Engineer: The target is a bacterial hydrogenase maturation protease: MLTIIGCGNLNRSDDAIGVIIAQRLQQYLAAYPHSHVQVYDCGTAGMEVMFQARGSKQLIIIDASATGSEAGAVFKVPGKELEALPEPSYNLHDFRWDHALAAGRKIFENDFPQEVIVYLIEAANLDFGWELSPAVKHSADLVFAEITAIIDR

The starting minibinder has 78 residues: MLEFIFKKLDELIEWKKRNRKLAKDSGFSKDEMKRFDEWMEKVVQLYLQFLTNLHKEYYGTDSIAETLKETFYENTKD

In silico complex, binder last:
Amino acid sequence: MLTIIGCGNLNRSDDAIGVIIAQRLQQYLAAYPHSHVQVYDCGTAGMEVMFQARGSKQLIIIDASATGSEAGAVFKVPGKELEALPEPSYNLHDFRWDHALAAGRKIFENDFPQEVIVYLIEAANLDFGWELSPAVKHSADLVFAEITAIIDR
Amino acid sequence: MLEFIFKKLDELIEWKKRNRKLAKDSGFSKDEMKRFDEWMEKVVQLYLQFLTNLHKEYYGTDSIAETLKETFYENTKD
């Protein structure tokens, strides 16, 4: 079982990238079914990553990053192996996927995916808006193609 | 400030209820639910301490700590 989860906010321009790719992958799977592949759009609900990942052997997470790197840069990183608690804040909705990975590994043990890969795409624009910047849109196409190649193996 | 602190406490109560319901609906095993409850309790303790510290910084006393704890646990049946 391969589970693919797209994260982001559709109202925040390039922050929508993980959700947009997940929605495109859902359409791809509707046209070309693979019974061992699941794709979820978790939106901004980072804690749902661990619920959706439970029972899968492989997990792919797709999200935006804002590190000051070149817009559209693609970072393909191993999932973090952390036993971390969220830092207290004024907004409990800001639990991130890395906190969900740490919690999920602890809670589900061997039922949590053993192989985790995170695709991060560097955002150019995170303002309120509905359009991907050109560099991010280009990188979305590349990441989509790479993930469909993984799905089709 | 006091209204803000209790608004945040209500958000923590709803956060606990929502996540526990989701875990039950997802069919967590007895051991998974125990570990999830333990994880959530650690988060709750950190957040209650954060709210107590915020009250202490603003009002100069941590006298609210027991009220926050009692209110949280009474409303979540911990």

What site does it cover?

Analyst: Two binder helices and their connecting loop lie against target helices bearing F51 and I107, and a target loop around Y90. All structures and binding effects here are predicted rather than measured.

Engineer: What does A23F do? This alanine in the binder's first helix only grazes target F51.

Analyst: Computed binding is about the same, so alanine stays. The ring reaches target F51, I107 and F108, but binder S26 and G27 lose their backbone hydrogen bonds to target R54, perhaps cancelling the benefit.

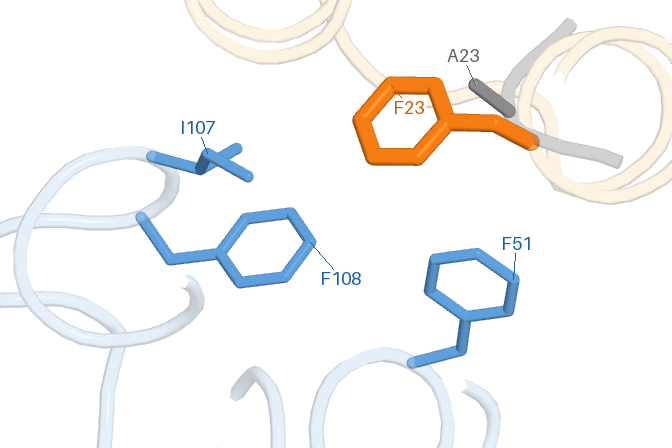
A23F beside target F51, I107 and F108, with the old side chain gray, the new one orange and target residues blue. Throughout, dashed lines are the polar contacts of just the one model drawn; the text counts only contacts that most of the models share.

Engineer: And G27L, in the binder loop, where the backbone hydrogen-bonds to target R54?

Analyst: Predicted binding holds level, and glycine stays. The bond persists, as is plausible for one that needs no side chain.

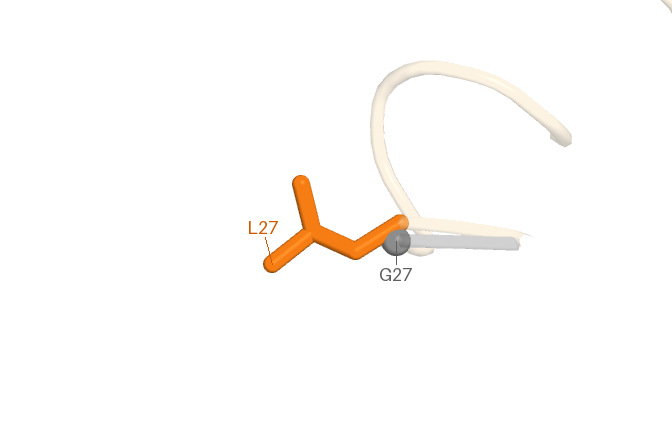
G27L, with no target residue near enough to draw.

Engineer: What about G27A with L54I? Binder G27 bonds to target R54, while binder L54, in the second helix, brushes target Y90.

Analyst: There is no clear predicted change, so neither is kept. Binder I54 settles against target Y90 and binder V43 meets target F95, but A27 loses the hydrogen bond.

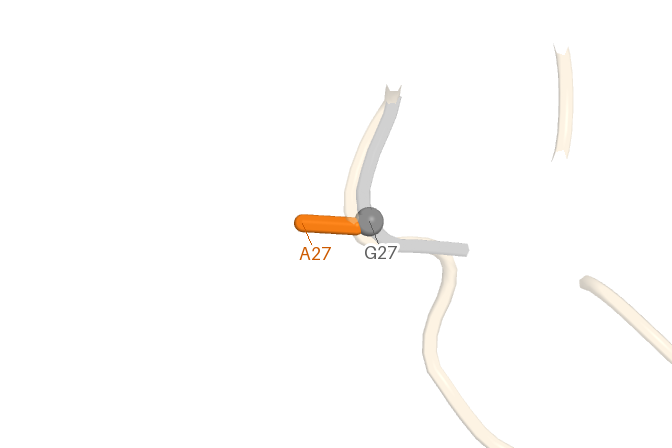
G27A, with no target residue within drawing range.

Engineer: Binder L22, in the first helix, rests on target F51. How does L22R fare?

Analyst: It is predicted to improve binding, making this mutant the best design so far. Arginine still lies against F51 and adds a salt bridge to target E48, while binder V43 gains contact with target F95. Arginine probably suits this spot because its hydrocarbon stem covers the ring while its charged tip reaches the acid.

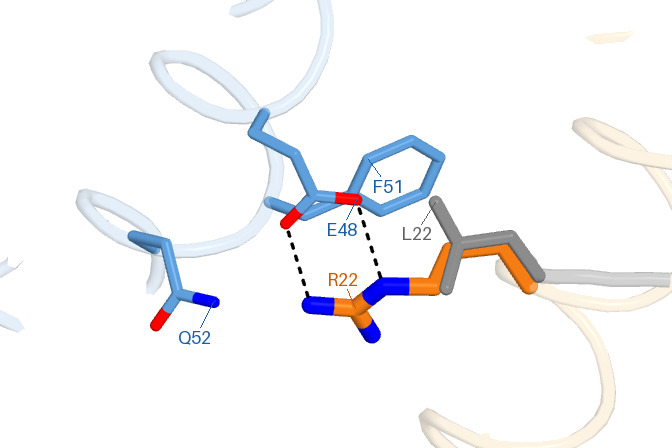
L22R with target E48, F51 and Q52.

Engineer: In the second helix, binder R35 touches target I107 and E109, hydrogen-bonding to the former's backbone and forming a salt bridge with the latter. What happens with R35Y?

Analyst: Computed binding goes down sharply, so arginine stays. The mutant cannot be placed reliably on the target, leaving its contacts unknown. Tyrosine presumably cannot replace arginine's charge and hydrogen bonding.

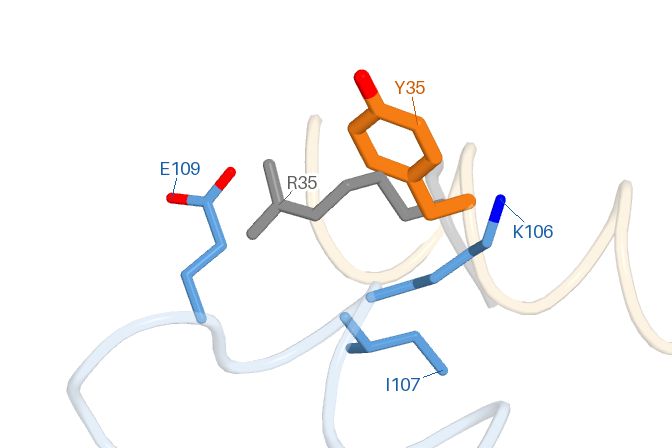
R35Y with target K106, I107 and E109.

Engineer: And L12I, where the binder's first helix leans on target L92?

Analyst: Predicted binding hardly moves, and leucine stays. Isoleucine makes no consistent target contact, suggesting that this position contributes little.

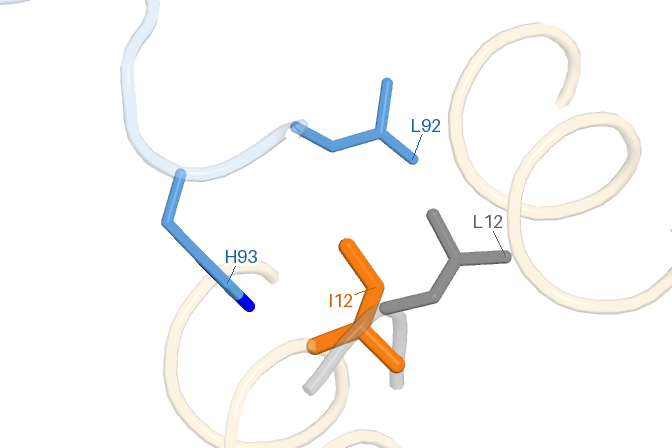
L12I near target L92 and H93.

Engineer: What of F4V? In the best design so far, this first-helix residue has no persistent target contact.

Analyst: The mutation is predicted to be neutral and is not kept. Valine finds no lasting partner either.

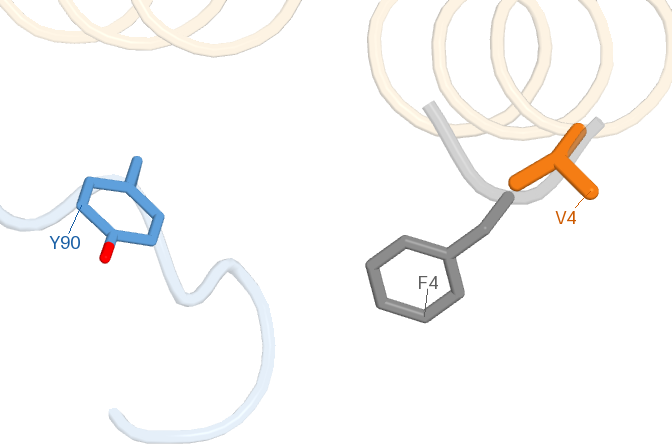
F4V near target Y90.

Engineer: How about N19M with F50G? Binder N19, in the first helix, skims target M47 and F51, and binder F50, in the second, sits against target Y90.

Analyst: The pair brings a predicted gain, and both join L22R in the best design so far. M19 packs against target F51, while G50 only skirts target P88, S89 and Y90. Binder K8 gains a hydrogen bond to target N91, and binder L46 reaches target P86 and E87, although some packing on target L92 and F95 is lost. Methionine may suit the oily patch, or removing the ring may let the helix resettle. Neither mutation can be credited alone.

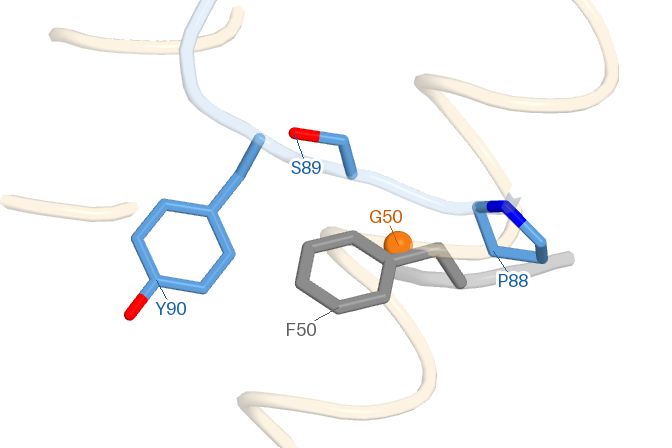
F50G with target P88, S89 and Y90.

Engineer: What about E32K with W39T, both in the second helix? Binder E32 forms a salt bridge with target R54, touches F108 and lies near the like-charged D111. Binder W39 contacts target M47, A103 and I107.

Analyst: Together they are predicted to impair binding and are dropped. K32 touches target I107 and F108 but lacks the salt bridge, and T39 no longer reaches M47. Binder S26 and F28 also lose their hold on target R54. The charge reversal, the smaller side chain or both could be responsible.

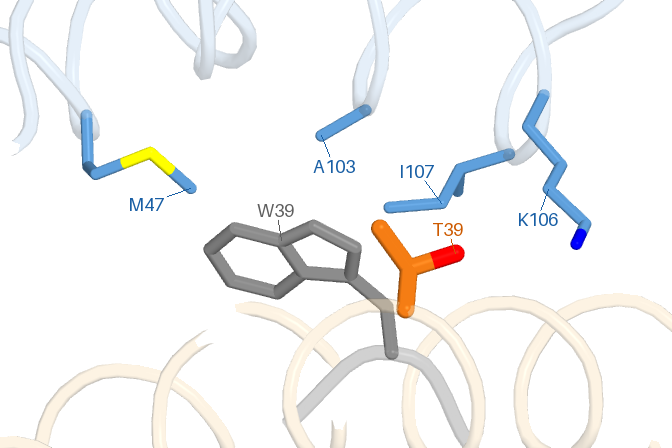
W39T with target M47, A103, K106 and I107.

Engineer: And F28Y with E32K? Binder F28, in the loop, nestles against target F51, R54 and F108, while E32 pairs with that same arginine.

Analyst: The predicted loss is large, and neither is kept. Y28 retains those neighbours, but K32 loses the salt bridge and makes only glancing contacts. Both mutants containing E32K fare poorly, which casts suspicion on a positive charge beside target R54, though tyrosine's added hydroxyl may also be costly to bury.

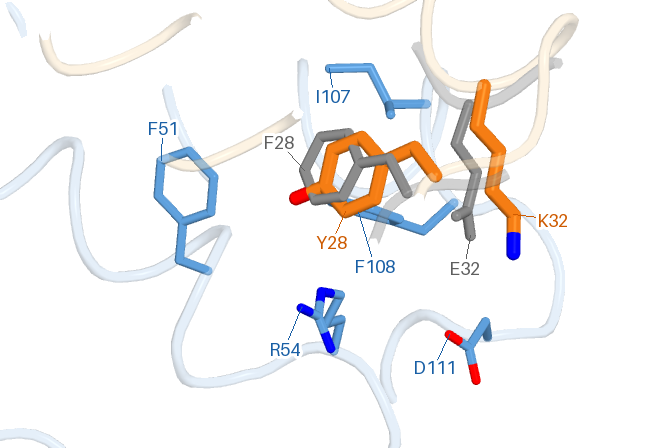
F28Y and E32K with target F51, R54, I107, F108 and D111.

Engineer: Binder S26 ends the first helix, its backbone bonded to target R54. What does S26L do?

Analyst: Computed binding is essentially unchanged, so serine stays. Leucine preserves the bond and adds contact with target F51. The contacts do not explain why that brings no gain.

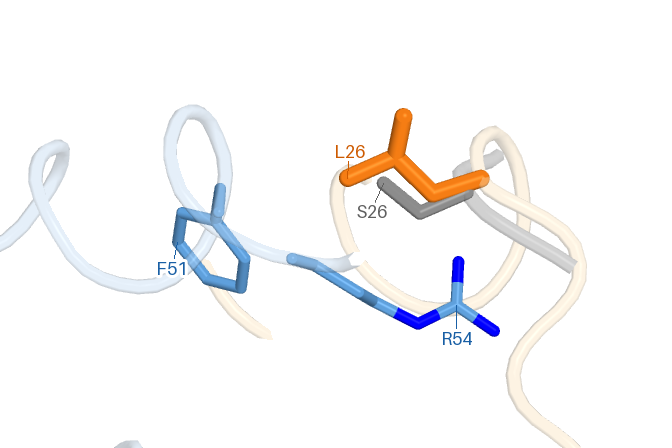
S26L with target F51 and R54.

Engineer: What about R35K? Binder R35 now bonds to the backbones of target K106 and I107, alongside its packing and its salt bridge to E109.

Analyst: Computed binding goes down, and arginine stays. Lysine keeps the salt bridge and the I107 contact but loses the backbone bonds and the packing against E109. Charge alone seems insufficient: arginine's broad tip can donate hydrogen bonds to several partners at once.

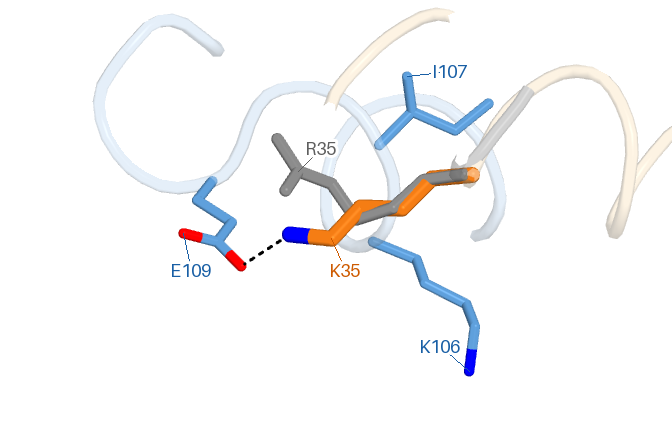
R35K with target K106, I107 and E109.

Engineer: And W39Y, where the binder's tryptophan meets target M47, A103 and I107?

Analyst: Computed binding goes up, and this becomes the best design so far. Tyrosine lies against target A103, K106 and I107, while binder W15 takes over contact with M47. A smaller aromatic ring may fit this helix face more comfortably.

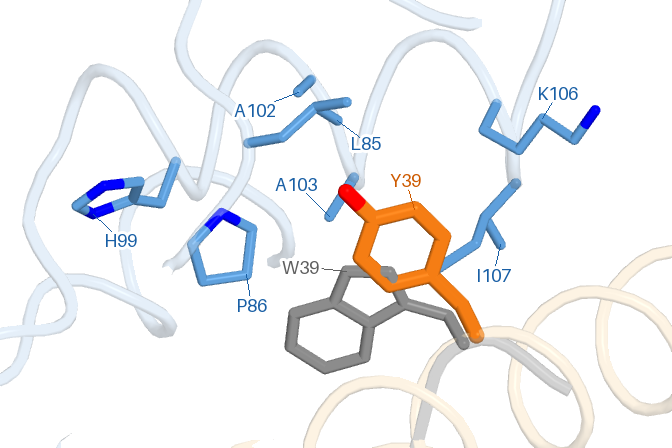
W39Y with target residues including H99, A103, K106 and I107.

Engineer: How does F28D fare, replacing the binder ring that sits among target F51, R54 and F108?

Analyst: It is predicted to impair binding severely, so phenylalanine stays. Aspartate forms a salt bridge with R54 but gives up the ring's packing. A charge pair apparently cannot repay the loss of that hydrophobic cover.

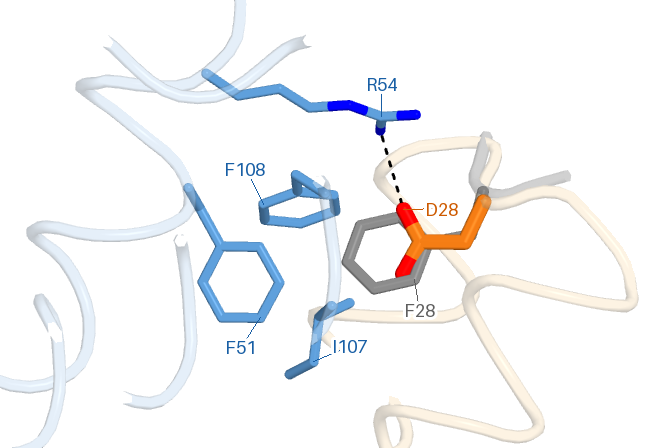
F28D with target F51, R54, I107 and F108.

Engineer: Binder Y47, in the second helix, lies along target S89, Y90 and L92. What about Y47R?

Analyst: That gives a predicted loss, and tyrosine stays. Arginine touches target S89, L92 and F95 but leaves Y90, and contacts shift elsewhere, with binder Q49 leaving target P88. A rigid ring probably supports this loop better than a flexible, charged chain.

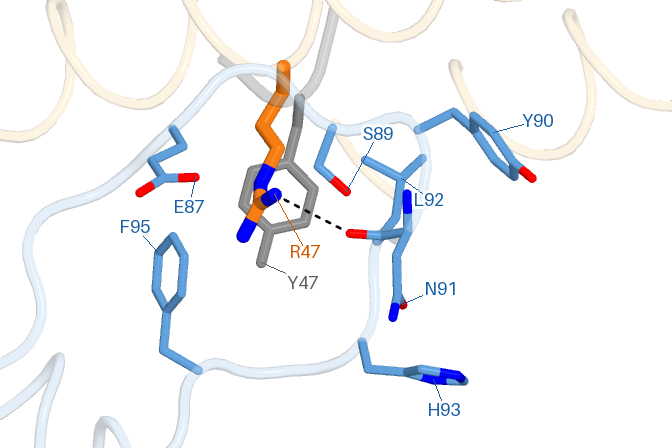
Y47R with target residues including S89, Y90, L92 and F95.

Engineer: What does R35K do with Y39 in place? Binder R35 still bonds to the backbones of target K106 and I107 and pairs with E109.

Analyst: It is again predicted to impair binding and is not kept. The salt bridge survives, the backbone bonds vanish, and binder Y39 loses target K106 while gaining F95. This reinforces the likely value of arginine's hydrogen bonds.

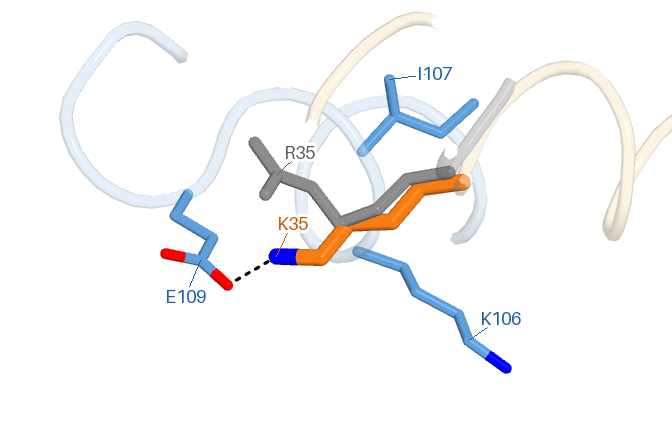
R35K beside target K106, I107 and E109.

Engineer: Which design is best overall?

Analyst: The one carrying N19M, L22R, W39Y and F50G, with a confidently modelled interface and a large predicted gain over the start: MLEFIFKKLDELIEWKKRMRKRAKDSGFSKDEMKRFDEYMEKVVQLYLQGLTNLHKEYYGTDSIAETLKETFYENTKD

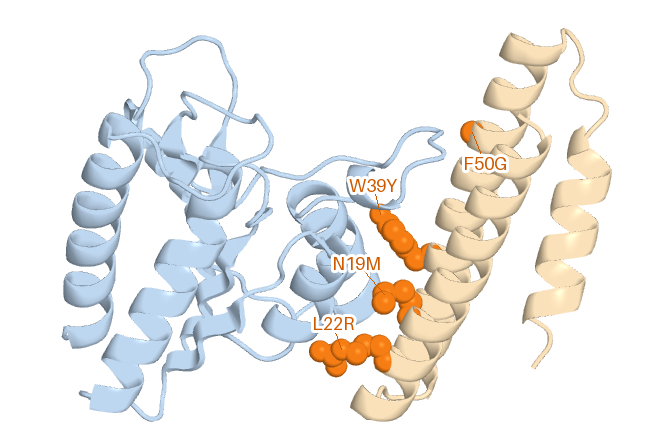
The final complex, with the target pale blue, the binder pale orange and side chains that differ from the start as orange spheres.

Engineer: What does this target want from a binder?

Analyst: The predictions favor hydrophobic packing edged with well-placed charges. Binder F28 and F36 cover the patch around target F51, tyrosine at binder position 39 fits against target A103 and I107, and binder Y47 supports the target's Y90 loop. Around them, binder R22 pairs with target E48, and binder R35 grips target E109 and the nearby backbone. An acid at binder position 32, facing target R54, also looks useful, though no mutant isolates it. Binder M19 and G50 are supported only as a pair.

Binder positions 4, 12, 23, 26, 27 and 54 tolerate the mutations tried without predicted gain. The predictions argue against trading the rings at binder positions 28 and 47 for charges, replacing R35 even with lysine, and probably reversing the charge of E32.